# A nanobody on a helical face of a minor capsid protein

## The starting interface

The starting design is a nanobody that rests its CDR2 and CDR3 loops on a largely helical face of a minor capsid protein from Eubacteriales. The target sequence, which may represent one domain, is: MPKINTRVTFNQASVRARIKAANAGALPAVSMQALKDANQYCPEDQHDLVNSSLTNSEPEKGILRWATVYARMQYYGVAMEGRPPKVATDRPLKYTKAGAQKMWAHYARAKHGNEWKKVYQAEFSRLMKR

The starting nanobody is: QVQLQESGGGLVQAGGSLRLSCAKSGRTDGVYVTGWFRQAPGKEREFVAAINWDFGVTNYADSVKGRFTILRDKGMNTAYLQMNSLEPEDTAVYYCAARSNILITPGNYDFWGQGTQVTVSS

Numbering is sequential along each chain and follows no antibody scheme. All structures are computed rather than measured, as is every effect, which comes from comparing predicted interfaces.

In CDR2, the binder's N52, F55 and V57 cover the target's K36, N39, H47, V50, N51 and L54. Binder D54 forms a salt bridge with target K36, and the backbone of binder T58 hydrogen-bonds to target N51. In CDR3, residues N101 to T105 lie across the target's M32, L54, T55 and P59, with I104 joined to target L54 by a hydrogen bond between backbones. From CDR1, Y32 leans on target M32.

Each step makes one or more swaps in the template, the best binder so far, and is judged against it.

## The loops around target L54

Step 1 combines V57->L in CDR2 with I102->L and I104->K in CDR3, and predicted binding is much weaker. All three original side chains touch target L54, whereas the variant has no dependable placement. The leucines stay nonpolar but change shape, and lysine brings charge to a nonpolar contact. Any of these could be responsible, so the template stands.

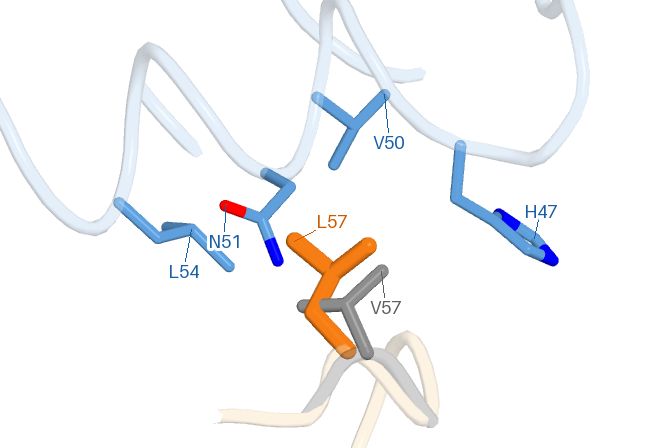
V57->L, overlaid on the template's pose near target H47, V50, N51 and L54, with the old side chain gray, the new one orange and target residues blue. Each close-up shows one of several predicted models, with close polar atoms joined by dashes; the discussion ignores those that don't recur across predictions.

Step 2, the CDR3 swap L103->S, is predicted to weaken binding severely. Leucine lies against the target's L54 and P59, and with serine the complex cannot be placed with confidence. A short polar side chain probably leaves this nonpolar patch uncovered. Leucine stays.

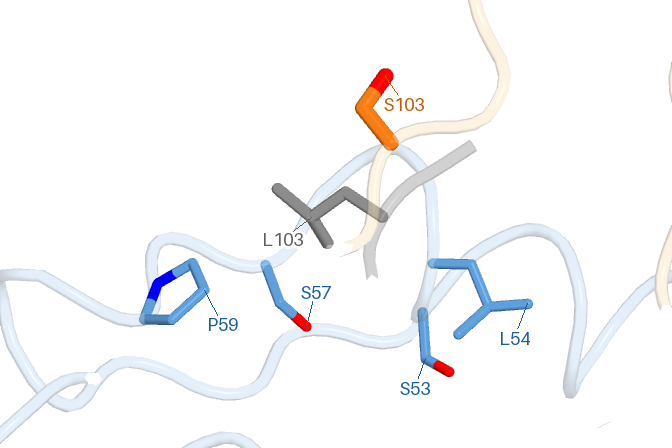
L103->S beside target S53, L54, S57 and P59.

Step 3 brings together F55->R, I102->F and L103->F, and the variant is predicted to bind more tightly. Binder F102 keeps isoleucine's contacts with target M32 and L54 and extends to L35 and K36. Binder F103 retains target P59 and now meets S31, M32, L35 and S57. Broad aromatic rings plausibly suit this stretch of nonpolar side chains. In CDR2, R55 trades phenylalanine's packing on target K36, N39 and V50 for a hydrogen bond to target N51.

The interface shifts elsewhere too. Binder N59 meets target T55, and binder R99 forms a salt bridge with target E60. Binder N52 leaves target L54, binder V57 leaves target H47, and the salt bridge to target K36 is lost. The gain belongs to the swaps as a group, and all three enter the template.

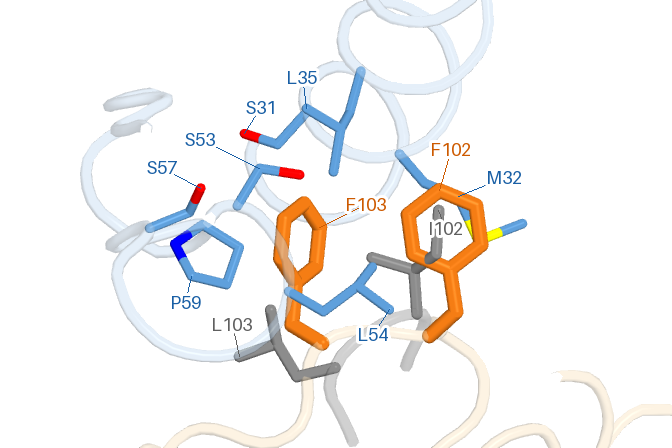
L103->F and I102->F among target S31, M32, L35, S53, L54, S57 and P59.

## CDR2 and the polar rim

Step 4 applies V57->T, T58->N and F103->S, a set predicted to be highly damaging. In the template, V57 rests on target N51 and L54, T58 grazes target T55, and F103 spans the patch from target S31 to P59. No reliable arrangement emerges for the variant. Serine at 103 is a likely contributor, given step 2, but the CDR2 swaps cannot be judged separately. None is kept.

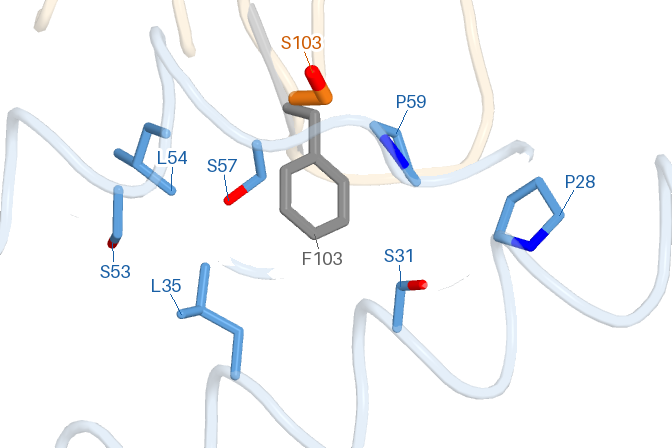
F103->S, overlaid on the template's pose, with target P28, S31, L35, S53, L54, S57 and P59.

With R55->E in step 5, the nanobody is predicted to bind worse. Arginine hydrogen-bonds to target N51, while glutamate merely brushes target L54. Glutamate is shorter and cannot donate a hydrogen bond when charged, which may explain the loss. Arginine remains.

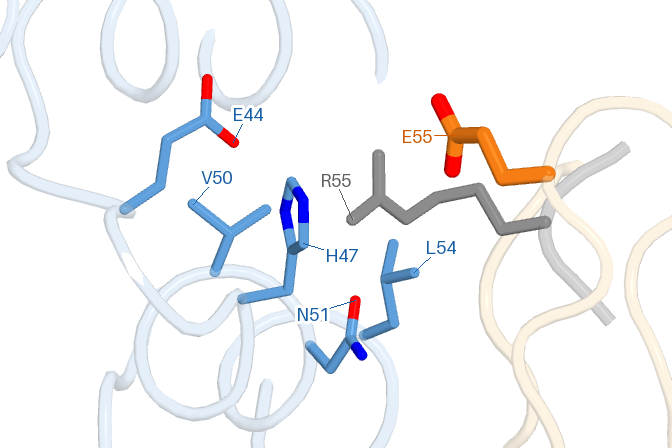
R55->E with target E44, H47, V50, N51 and L54.

Step 6, G107->E in CDR3, is predicted to weaken binding greatly. Glycine sits just within reach of target E60, and the glutamate variant finds no convincing fit. The swap may set two negative charges together, or deprive the loop of a backbone shape that glycine allows. The template keeps glycine.

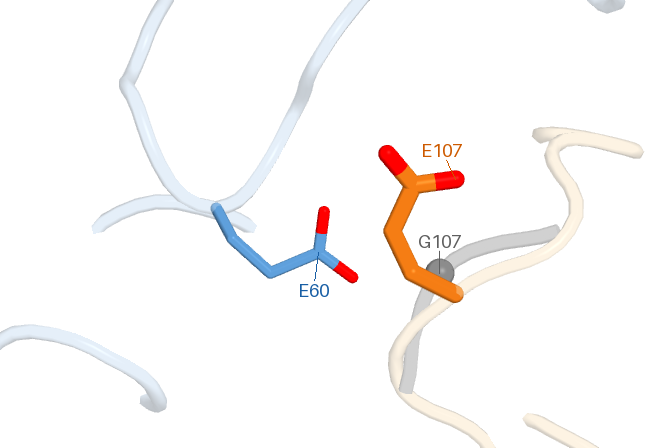
G107->E, overlaid on the template's pose, near target E60.

For N59->D in CDR2, step 7, predicted binding is far weaker. Asparagine lies against target T55, but the aspartate variant's position is uncertain. Because the two side chains are nearly the same size, the likelier cause is the added charge or the lost amide donor. The swap is dropped.

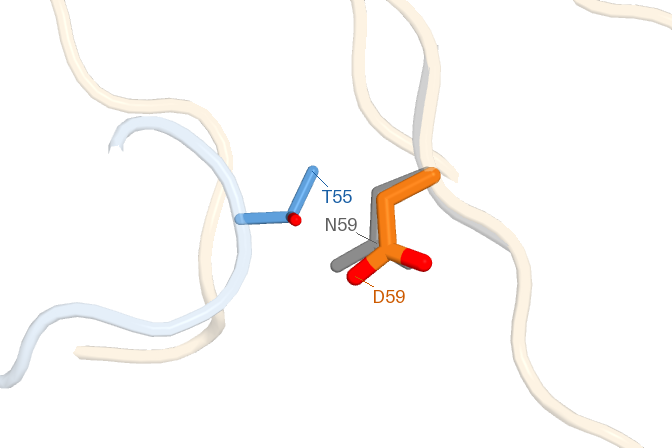
N59->D, overlaid on the template's pose, beside target T55.

Step 8 changes CDR3 with R99->E, S100->N and T105->N, and the result is predicted to bind much more weakly. The template's R99 pairs with target E60, S100 skims target M32, and T105 rests on target T55. The variant has no trustworthy pose. Turning a salt bridge into a pair of like charges is a plausible cause, though the asparagines may contribute. The template is unchanged.

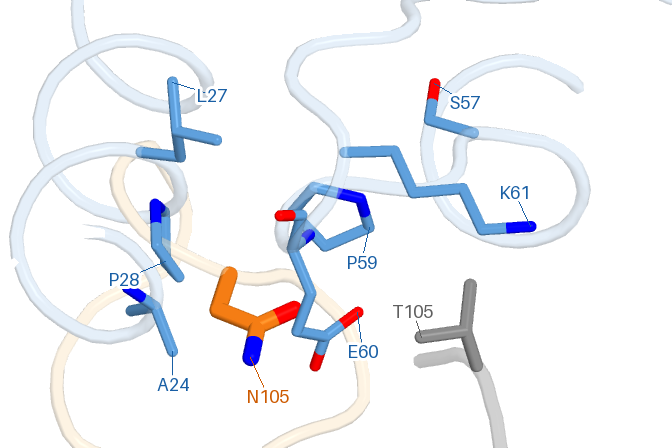
T105->N, overlaid on the template's pose, with target A24, L27, P28, S57, P59, E60 and K61.

## CDR3 and the patch between target M32 and P59

Step 9 makes the single swap F103->N, which is predicted to be severely damaging. The ring covers target S31, M32, L35, S57 and P59, and with asparagine no clear binding mode remains. A small amide offers little nonpolar surface and is costly to bury without hydrogen-bond partners, which probably makes it a poor match. Phenylalanine stays.

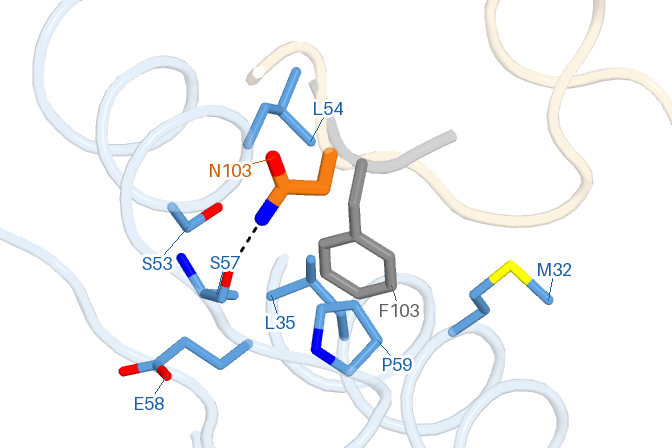
F103->N among target M32, L35, S53, L54, S57, E58 and P59.

In step 10, F103->Q gives a variant predicted to bind far worse. The ring's contacts again give way to an unresolved placement. Glutamine reaches farther than asparagine, so length alone seems insufficient and the patch appears to need nonpolar bulk. The swap is not adopted.

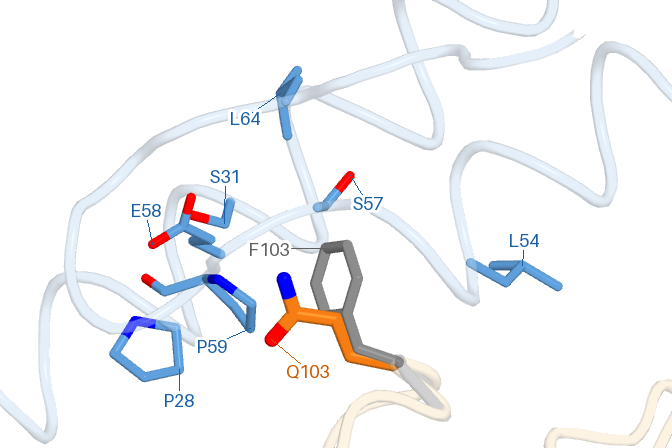
F103->Q, overlaid on the template's pose, with target P28, S31, L54, S57, E58, P59 and L64.

Step 11 joins S100->V, F103->P and T105->N, and predicted binding is weaker by a wide margin. These positions ordinarily graze target M32, cover the nonpolar patch and touch target T55, respectively, but the variant cannot be positioned reliably. Proline is nonpolar, yet it lacks the ring's reach and constrains the backbone. Its share of the loss is unknown, and all three swaps are set aside.

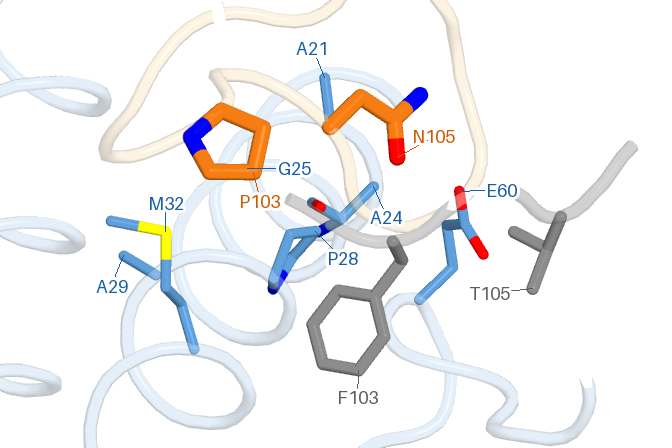
F103->P and T105->N, overlaid on the template's pose, with target A21, A24, G25, P28, A29, M32 and E60.

Step 12, S100->P, is predicted to weaken binding. Serine and proline both make only glancing contact with target M32, so the contacts do not explain the result. Proline may restrict the loop that presents binder F102 and F103. Serine is retained.

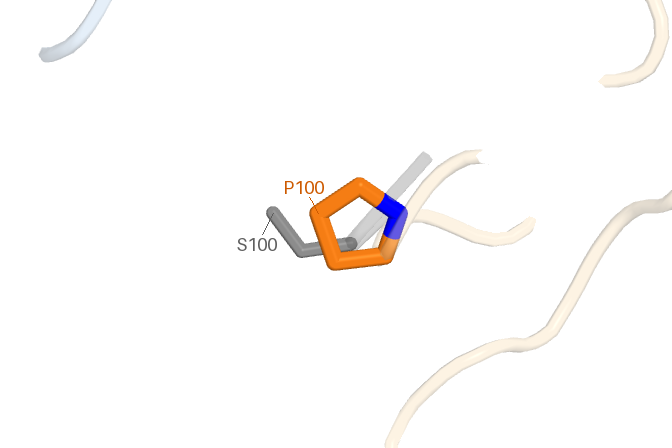
S100->P, with no target residue near enough to be drawn.

## CDR3 along target L54, T55 and M32

Step 13 makes the swap I104->V, which is predicted to strengthen binding. Valine preserves both the backbone hydrogen bond to target L54 and the packing on target L54 and T55, so these contacts leave the gain unexplained. One possibility is that a branched side chain, shorter by a carbon, sits more easily where the two backbones meet. V104 joins the template.

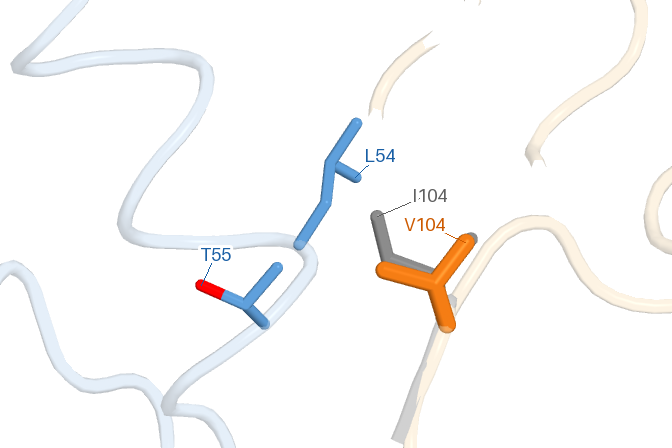
I104->V against target L54 and T55.

Step 14 combines N59->T, F102->W and F103->S, with a strongly damaging effect predicted. In this template N59 touches target T55, and both rings bear on target M32, L35 and L54. The variant's placement is doubtful. Serine at 103 could account for the result, which therefore says little about threonine at 59 or tryptophan at 102. None is carried forward.

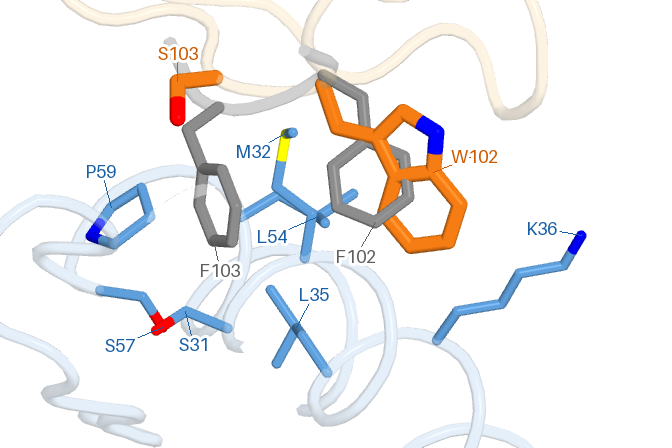
F103->S and F102->W with target S31, M32, L35, K36, L54, S57 and P59.

After F102->G in step 15, the nanobody is predicted to bind more weakly. Phenylalanine lies on target M32, L35, K36 and L54, whereas glycine scarcely reaches M32 and L54. Binder Y32 also loses its contact with target M32. The ring evidently supplies useful packing, although removing it costs less than the polar swaps at 103 do in their templates. F102 stays.

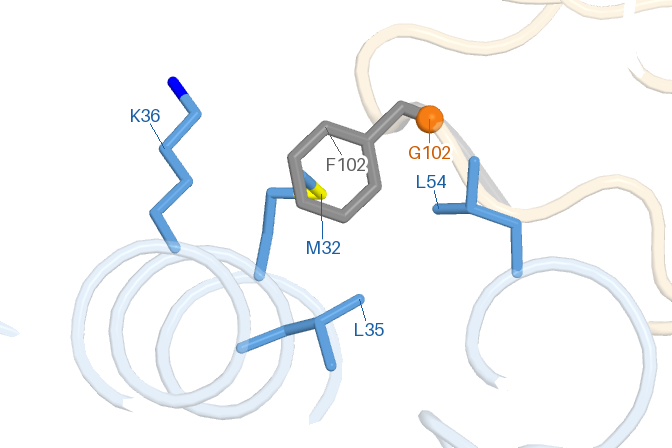
F102->G beside target M32, L35, K36 and L54.

Step 16, N101->F, is predicted to weaken binding sharply. Asparagine only skirts the target's P28 and M32, and the phenylalanine variant has no settled pose. Those neighbors are nonpolar, but a ring may not fit here, or asparagine may help shape the loop. The template keeps N101.

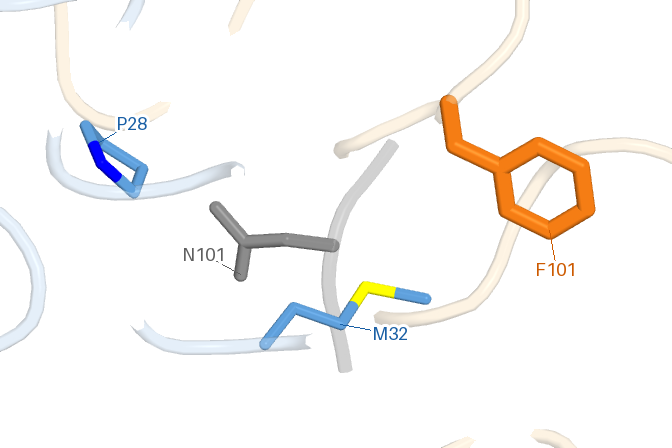
N101->F, overlaid on the template's pose, near target P28 and M32.

With V104->W in step 17, predicted binding is much weaker. Valine fits against target L54 and T55 beside the backbone hydrogen bond, while tryptophan leaves the arrangement uncertain. Taken with the preference for valine over isoleucine, this suggests a tight space in which a large ring would hold the backbones apart. Valine remains.

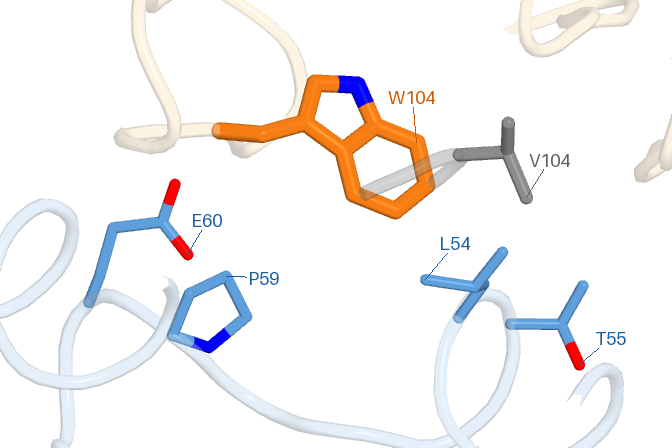
V104->W, overlaid on the template's pose, with target L54, T55, P59 and E60.

Step 18 makes R55->F, S100->V and F103->L, and the variant is predicted to bind far worse. It gives up arginine's hydrogen bond to target N51 and the ring on the nonpolar patch, and alters the light contact with target M32. No credible pose results. F55 and L103 both belong to the starting design, so their value may depend on their neighbors, or valine at 100 may be the cause. The template stands.

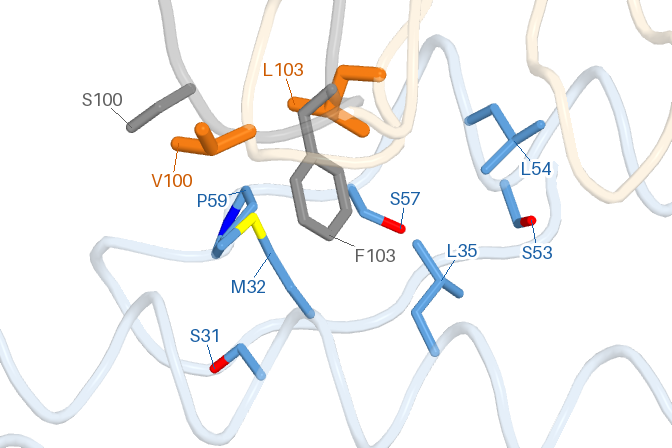
F103->L and S100->V with target S31, M32, L35, S53, L54, S57 and P59.

## The assembled interface

The best design, from step 13, carries F55->R, I102->F, L103->F and I104->V: QVQLQESGGGLVQAGGSLRLSCAKSGRTDGVYVTGWFRQAPGKEREFVAAINWDRGVTNYADSVKGRFTILRDKGMNTAYLQMNSLEPEDTAVYYCAARSNFFVTPGNYDFWGQGTQVTVSS

It is predicted to bind much more tightly than the starting nanobody, although confidence in its modelled interface is only moderate.

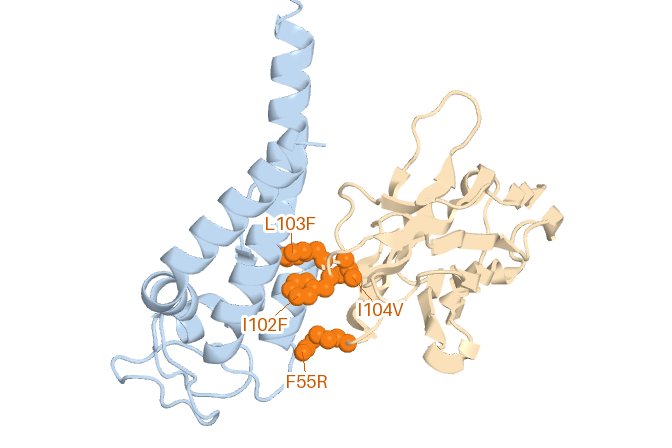
The final complex, with the target pale blue, the binder pale orange and the side chains that differ from the start as orange spheres.

## What the target wants

The predictions favor large nonpolar side chains over the target's M32, L35, L54 and P59, supplied by binder F102 and F103. Position 103 is especially sensitive to small or polar replacements. At 104 they favor a compact branched residue, valine over isoleucine, beside the backbone hydrogen bond to target L54.

Around this core, binder R55 hydrogen-bonds to target N51, and N59 and T105 rest on target T55. Target E60 receives a salt bridge from binder R99, never tested by a lone swap, and a hydrogen bond from the backbone of binder N108. Binder Y32 and V57 add packing on target M32 and L54, respectively.

The predictions disfavor acidic side chains at binder positions 55, 59 and 107, proline at 100, glycine at 102, and large rings at 101 or 104. Aromatic bulk appears to help at 102 and 103, where the target offers a broad surface, while the flanking positions are best kept compact.